# Shaping an antibody interface with a DUF2442 protein

The target is a DUF2442 domain-containing protein from an Acidobacteriota bacterium: MKNILVRVVSAEYVKGYQLRVRFSDGEEKVVDFTRWIRGEMFKLLANKRQFKRFFIAGGTVCWPNGADIAPETLRNYDEASSAA

The starting binder is an antibody Fv: VH: QVQLQQSDAELVKPGASVKISCKASGYDLTDFEMHWVKQKPEQGLEWIGYIYAEDGDIKYNEKFKGKATLTADKSSSTAYMQLNSLTSEDSAVYFCKMEKTAYWGQGTTLTVSS VL: DIVMTQSQKFMSTSLGNRVSVTCKASQNVGYRLAWFQQKPGQSPKTLIYSANSRHSGVPDRFTGSGSGTDFTLTINNVQSEDLAEYFCQQSQSKSNTFGGGTKLEIK

The site spans two target strands, Ser10 to Lys15 and Phe55 to Ala57, and a positively charged helical stretch bearing Lys48, Arg49, Lys52 and Arg53. Binder residues are always marked heavy or light; all others belong to the target. Numbering is sequential along each chain and follows no antibody scheme.

All structures and binding effects here are predictions, with no measurements behind them. Each trial mutates the template, the best design so far, and is compared with it.

## Heavy CDR-H1 and its neighbours

Q: What do heavy D31S and heavy F32D do together?

A: Predicted affinity decreases, so the template stays. Heavy Asp31 forms a salt bridge with Lys48, lies against Tyr13 and Lys15, and hydrogen-bonds to Tyr13, Lys52 and the Gly16 backbone. Heavy Phe32 also rests on Tyr13. The variant cannot be placed reliably, but the missing charge at one position and ring at the other are plausible costs.

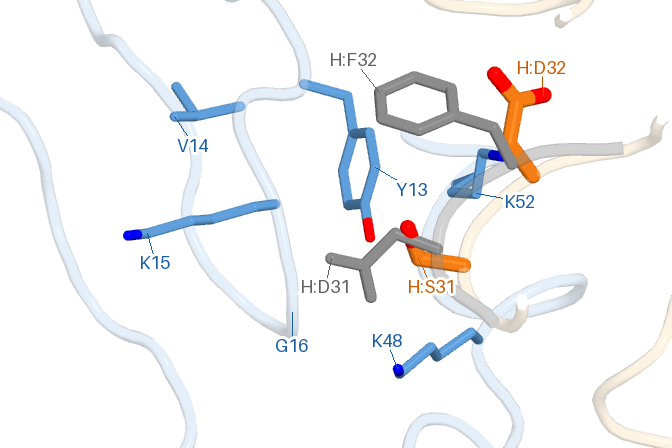
Heavy D31S and F32D are overlaid on the template pose near Tyr13, Lys15 and Lys48, with old side chains gray, new ones orange and target residues blue. The close-ups each come from a single predicted structure, whose polar contacts are dashed; the description keeps to bonds found in a majority of the models.

Q: How does heavy D31I fare with heavy D55K?

A: The pair is predicted to be damaging and is dropped. Heavy Asp31 pairs with Lys48, and heavy Asp55 in CDR-H2 with Arg49. The new contacts are uncertain, but neither replacement can keep its salt bridge, and the lysine may repel Arg49.

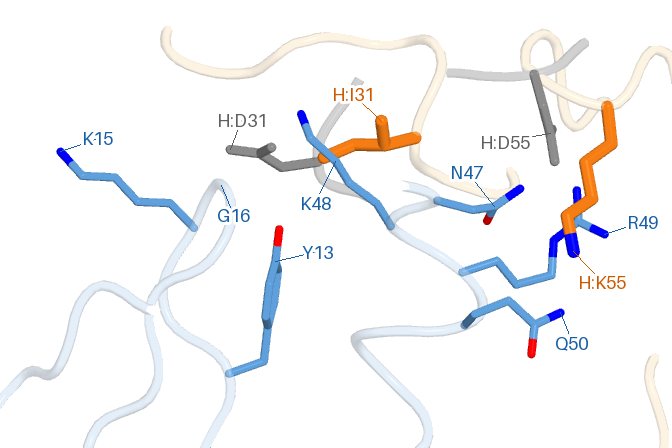
Heavy D31I and D55K are overlaid on the template pose near Tyr13, Lys48 and Arg49.

Q: What follows from heavy D31W with heavy E33D?

A: Predicted affinity decreases, and neither mutation is kept. Tryptophan puts a bulky neutral ring where heavy Asp31 meets Lys48, while heavy Glu33 only grazes Lys52 before it is shortened. No dependable pose emerges. Every variant so far loses heavy Asp31, which suggests that it matters, although none isolates it.

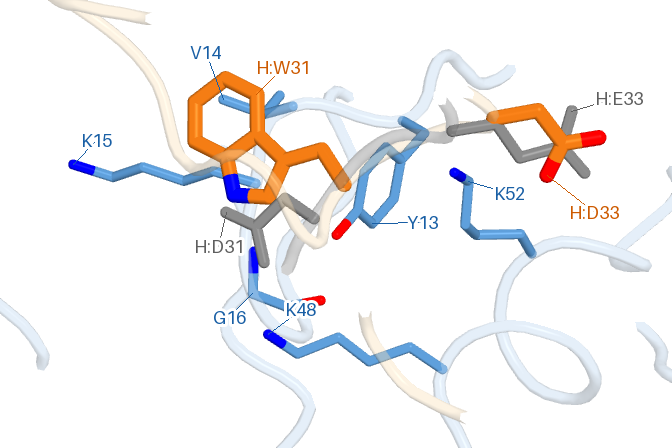
Heavy D31W and E33D are overlaid on the template pose near Tyr13, Lys48 and Lys52.

## Heavy CDR-H3 and light CDR-L2

Q: What is the effect of heavy E99D with light S50T?

A: Predicted affinity increases, and this variant becomes the template. Heavy Asp99 keeps the salt bridge to Lys52 with a shorter side chain. Light Ser50 has no stable contact, whereas threonine, with its extra methyl group, packs against Phe55.

The binder also shifts. Heavy Tyr50 gains packing and a hydrogen bond with Arg49, and heavy Thr30 now bonds to Lys48 through its backbone. Heavy Asp31 loses its hydrogen bond to Tyr13, and heavy Glu54 leaves Lys48. The benefit could come from either mutation or from the repositioning.

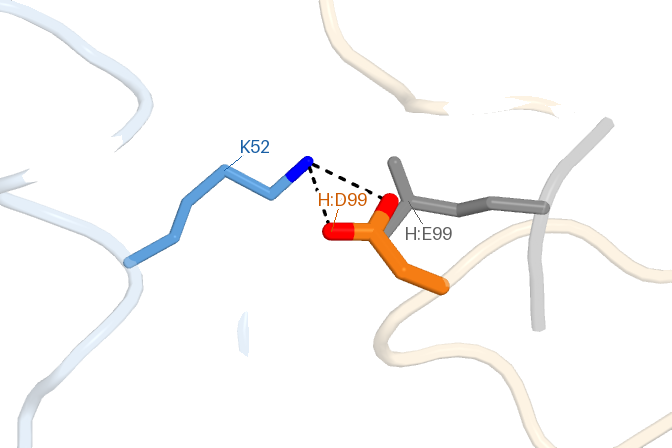
Heavy E99D is shown beside target Lys52.

Q: How does the template respond to heavy Y52F and heavy K100V?

A: Predicted affinity decreases sharply, so both are set aside. Heavy Tyr52 lies against Arg49, while heavy Lys100 packs along Tyr13 and Lys52 and hydrogen-bonds to the Lys52 backbone. The variant's placement is unresolved. Phenylalanine preserves a ring, but valine lacks both the reach and the amino group of lysine, making it the likelier cause.

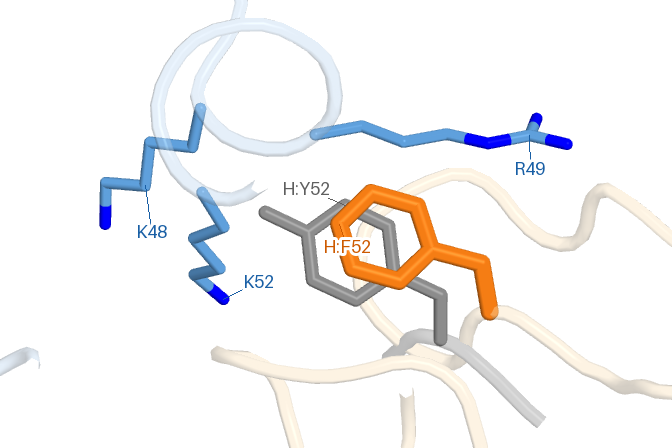
Heavy Y52F is shown with target Lys48, Arg49 and Lys52.

Q: And if heavy K100V comes with light S53N?

A: This combination is predicted to be severely damaging and is discarded. In the template, light Ser53 touches Ser10 and hydrogen-bonds to the Ala11 backbone. Without a trustworthy pose, the asparagine cannot be judged. Removing heavy Lys100 from Tyr13 and Lys52 is the change shared with the previous trial.

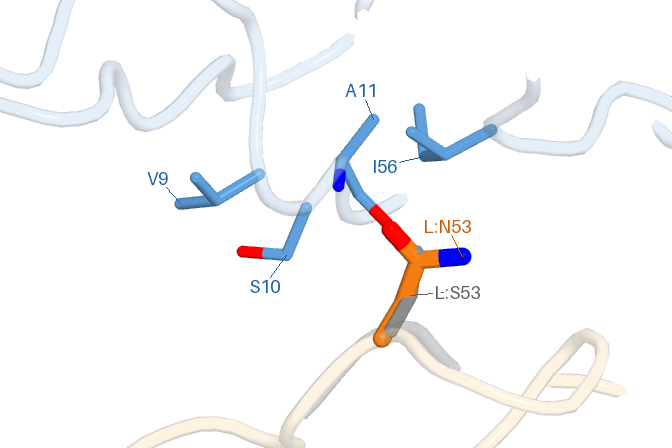
Light S53N is overlaid on the template pose near Ser10, Ala11 and Ile56.

Q: What happens with light T50R and light S56N?

A: A large decrease in predicted affinity leaves the template unchanged. Light Thr50 sits against Phe55, and light Ser56 bonds to Glu12 through both backbone and side chain. Arginine may crowd the aromatic surface and asparagine may upset the bonding geometry, but there is no reliable structure to check either idea.

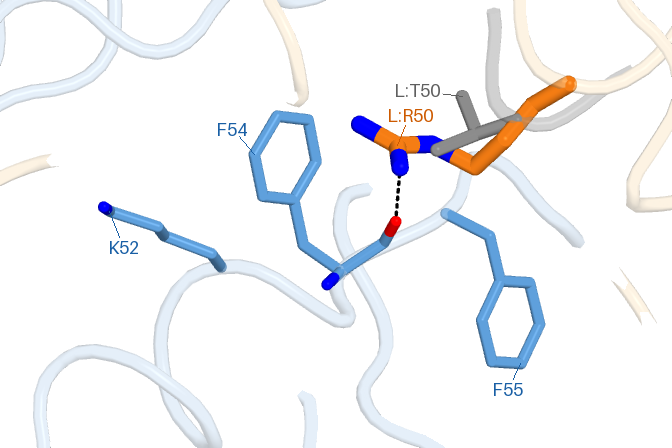
Light T50R is shown with target Lys52, Phe54 and Phe55.

## The CDR1 loops and surrounding contacts

Q: What comes of light R32E with light S56A?

A: Predicted affinity decreases, and the pair is dropped. Glutamate turns the like-charge encounter between light Arg32 and Arg53 into a salt bridge, but light Ala56 loses the hydrogen bonds to Glu12 and hardly reaches it. Heavy Phe32 gains contact with Lys52, while heavy Thr30 loses its bond to Lys48 and heavy Asp31 lets go of Lys15 and Gly16. These losses appear to outweigh the better charge match.

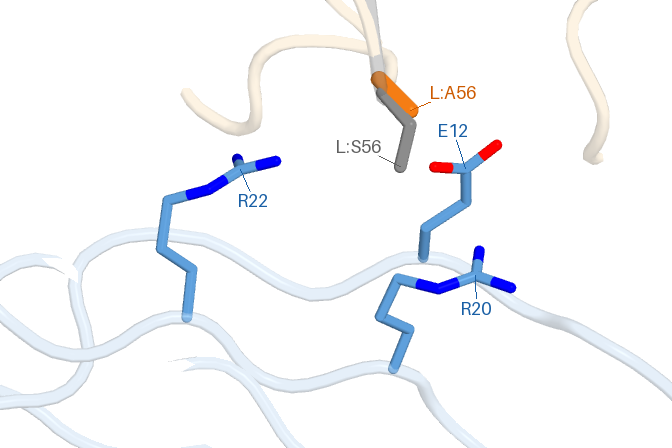
Light S56A is shown with target Glu12, Arg20 and Arg22.

Q: How do heavy T30P and heavy F32N fare?

A: They are predicted to be damaging, so the template stands. Proline, which constrains the backbone, loses the bond that heavy Thr30 makes to Lys48. Heavy Asn32 trades ring packing on Tyr13 for a hydrogen bond to Lys52. Heavy Asp55 gains a salt bridge to Arg49, but heavy Tyr50 stops packing there, and heavy Asp31 loses Lys15 and Gly16, suggesting a less well seated CDR-H1.

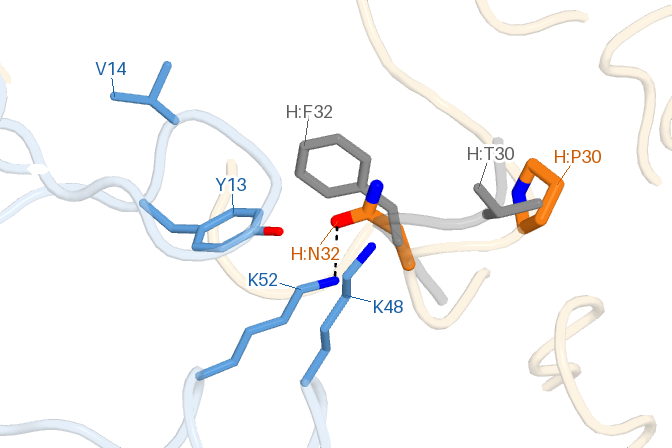
Heavy T30P and F32N are shown with target Tyr13, Lys48 and Lys52.

Q: What do heavy K100F and light Y31R do?

A: Predicted affinity decreases greatly, and neither is retained. Phenylalanine cannot reproduce the hydrogen bond from heavy Lys100 to the Lys52 backbone. Arginine puts a charge where light Tyr31 covers the nonpolar Phe55 and Ala57. Either could be costly, though the variant's contacts remain unknown.

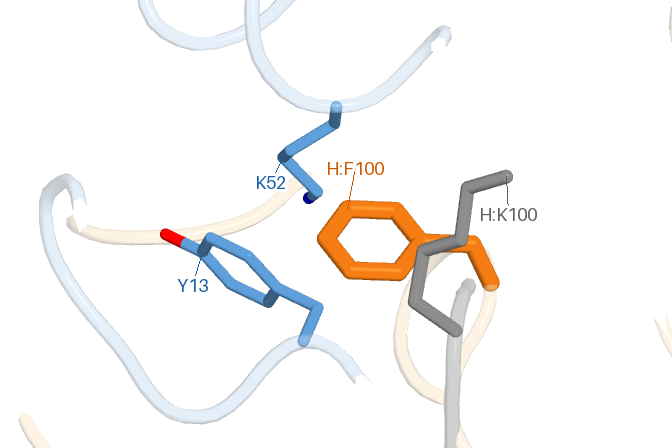
Heavy K100F is overlaid on the template pose near Tyr13 and Lys52.

## Around Arg49, Phe54 and Phe55

Q: What is the result of heavy Y52F with light Y49G?

A: The pair is predicted to be advantageous and joins the template. Heavy Phe52 still lies against Arg49, so that contact needs no hydroxyl. Light Tyr49, a framework residue, bonds to the backbone of Ala11, Glu12 and Tyr13 and packs against Glu12 and Phe54; glycine gives all of this up.

Meanwhile, light Thr50 reaches Phe54, light Arg32 packs against Arg53, and heavy Asp55 bridges to Arg49, although heavy Tyr50 loses its packing there. Removing a bulky ring may let neighbours settle, but the contacts do not clearly explain the gain.

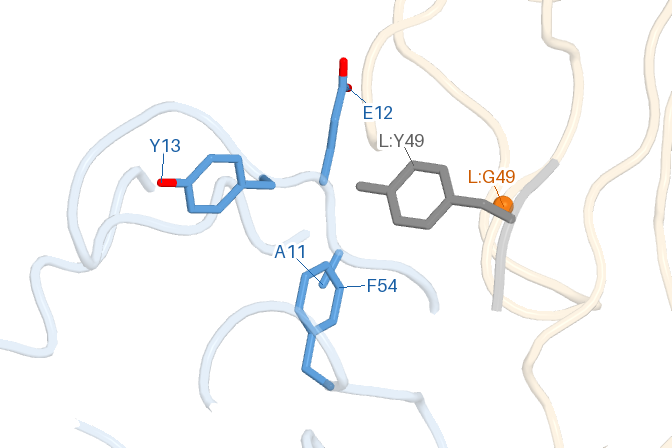
Light Y49G is shown with target Ala11, Glu12, Tyr13 and Phe54.

Q: What about heavy Y50E with light Y31F?

A: Predicted affinity decreases steeply, and the template is kept. Heavy Tyr50 hydrogen-bonds to Arg49, whereas glutamate finds no lasting partner despite its complementary charge. Light Phe31 holds Phe55 and adds Ala57. Elsewhere, heavy Glu33 bridges to Lys52, light Thr50 loses Phe54, and heavy Lys59 approaches the like-charged Arg49. The changes around Arg49 seem the likelier cost, though neither mutation is tested alone.

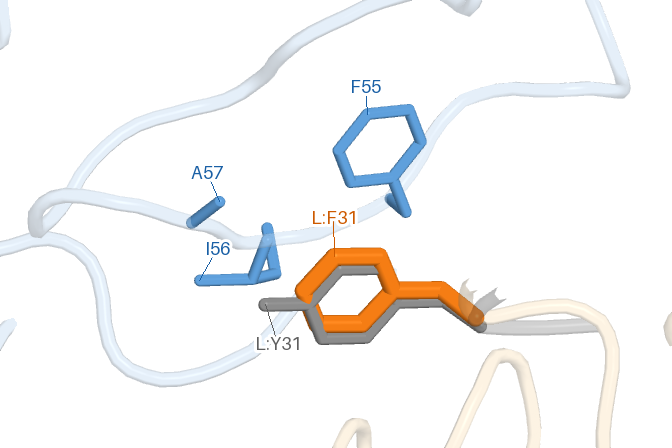
Light Y31F is shown with target Phe55, Ile56 and Ala57.

Q: How does light R32K combine with light T50Y?

A: The combination is predicted to be highly damaging and is not carried forward. Light Arg32 lies against Arg53, and light Thr50 against Phe54 and Phe55. The variant has no convincing pose. Lysine keeps the repelling charge without arginine's flat packing surface, and tyrosine may be too large for the threonine's place, as arginine may be.

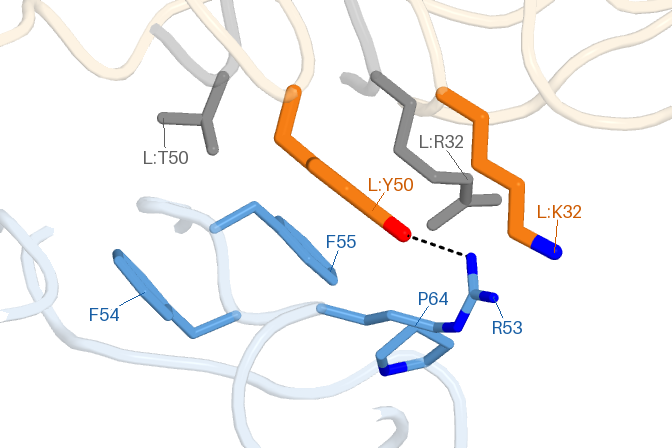
Light R32K and T50Y are shown with target Arg53, Phe54 and Phe55.

## The Ser10 to Tyr13 strand and the helix

Q: What happens with heavy T30D and light S53N?

A: Predicted affinity increases, and both enter the template. Heavy Asp30 keeps the backbone hydrogen bond to Lys48 and brings a negative charge near it. Light Asn53 preserves serine's contacts with Ser10 and Ala11 and also reaches Ile56. Either mutation may offset what is lost: light Thr50's contact with Phe54 and light Ser56's side-chain bond to Glu12.

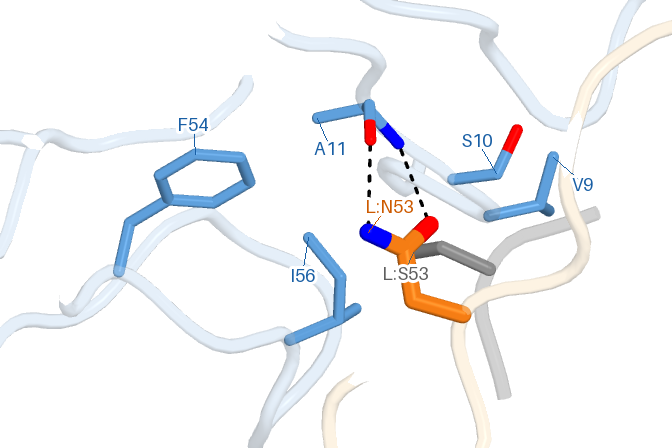
Light S53N is shown with target Ser10, Ala11 and Ile56.

Q: What does heavy K100V do alongside light K94S?

A: Predicted affinity decreases, so the pair is dropped. Heavy Val100 still touches Tyr13 and Lys52 but lacks lysine's contact with Phe54 and its bond to the Lys52 backbone. Light position 94, in CDR-L3, has no persistent target contact with either residue, which points to the heavy mutation as the probable cause.

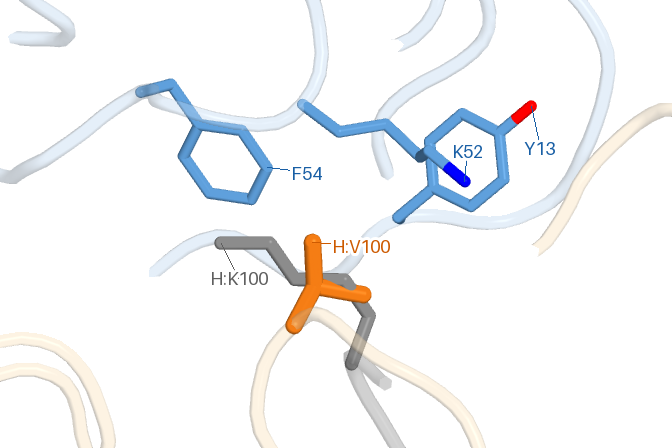
Heavy K100V is shown with target Tyr13, Lys52 and Phe54.

Q: How do heavy D57N and heavy K100V fare together?

A: They are predicted to be damaging, and the template stays. Neutral heavy Asn57 remains against Arg49 but loses aspartate's salt bridge. Valine again gives up Phe54 and the Lys52 backbone bond. New packing between heavy Glu33 and Arg49 apparently does not compensate.

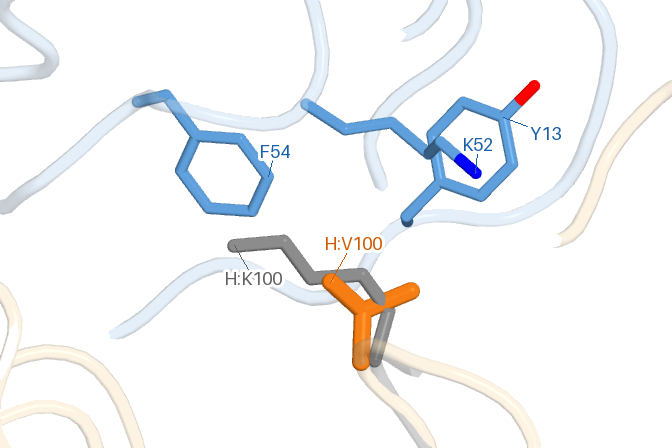
Heavy K100V appears beside target Tyr13, Lys52 and Phe54.

## The whole interface

The best design carries heavy T30D, Y52F and E99D with light Y49G, S50T and S53N. Its predicted affinity is far higher than that of the starting binder, and its interface is modelled with moderate confidence.

Its sequence is: VH: QVQLQQSDAELVKPGASVKISCKASGYDLDDFEMHWVKQKPEQGLEWIGYIFAEDGDIKYNEKFKGKATLTADKSSSTAYMQLNSLTSEDSAVYFCKMDKTAYWGQGTTLTVSS VL: DIVMTQSQKFMSTSLGNRVSVTCKASQNVGYRLAWFQQKPGQSPKTLIGTANNRHSGVPDRFTGSGSGTDFTLTINNVQSEDLAEYFCQQSQSKSNTFGGGTKLEIK

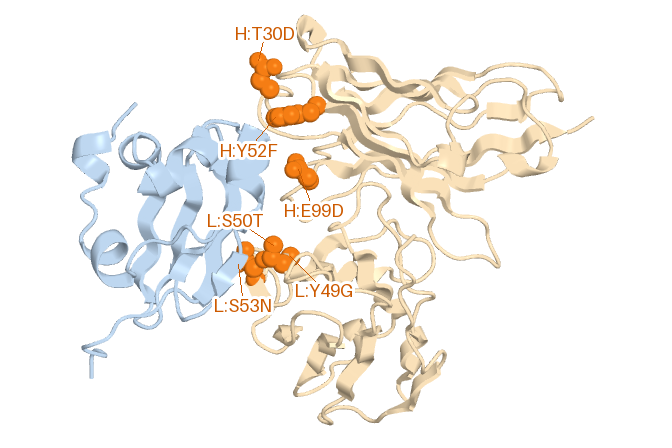
The final complex shows the target in pale blue and the binder in pale orange, with mutated side chains as orange spheres.

Because the mutations come in pairs, preferences at single positions are inferences. Along the basic helix, the predictions favor aspartates: heavy Asp30 and Asp31 at Lys48, heavy Asp55 and Asp57 at Arg49, and heavy Asp99 at Lys52. They also favor heavy Lys100, whose long side chain lies along Tyr13 and Phe54 and bonds to the Lys52 backbone. Every variant replacing it has lower predicted affinity.

The favored packing comes from rings, with heavy Phe32 on Tyr13, heavy Phe52 on Lys48 and Arg49, and light Tyr31 on Phe55 and Ala57. Along the strands, compact side chains appear to suit: light Thr50 at Phe55, light Asn53 at Ser10, Ala11 and Ile56, and light Ser56 at Glu12. Light Asn52 and His55, both untested, add hydrogen bonds to the Ile56 backbone and Glu12.

The predictions argue against removing the salt-bridging aspartates, replacing those rings with polar or charged residues, or putting bulk at light position 50. Nor do they favor adding negative charge at the expense of existing hydrogen bonds and packing.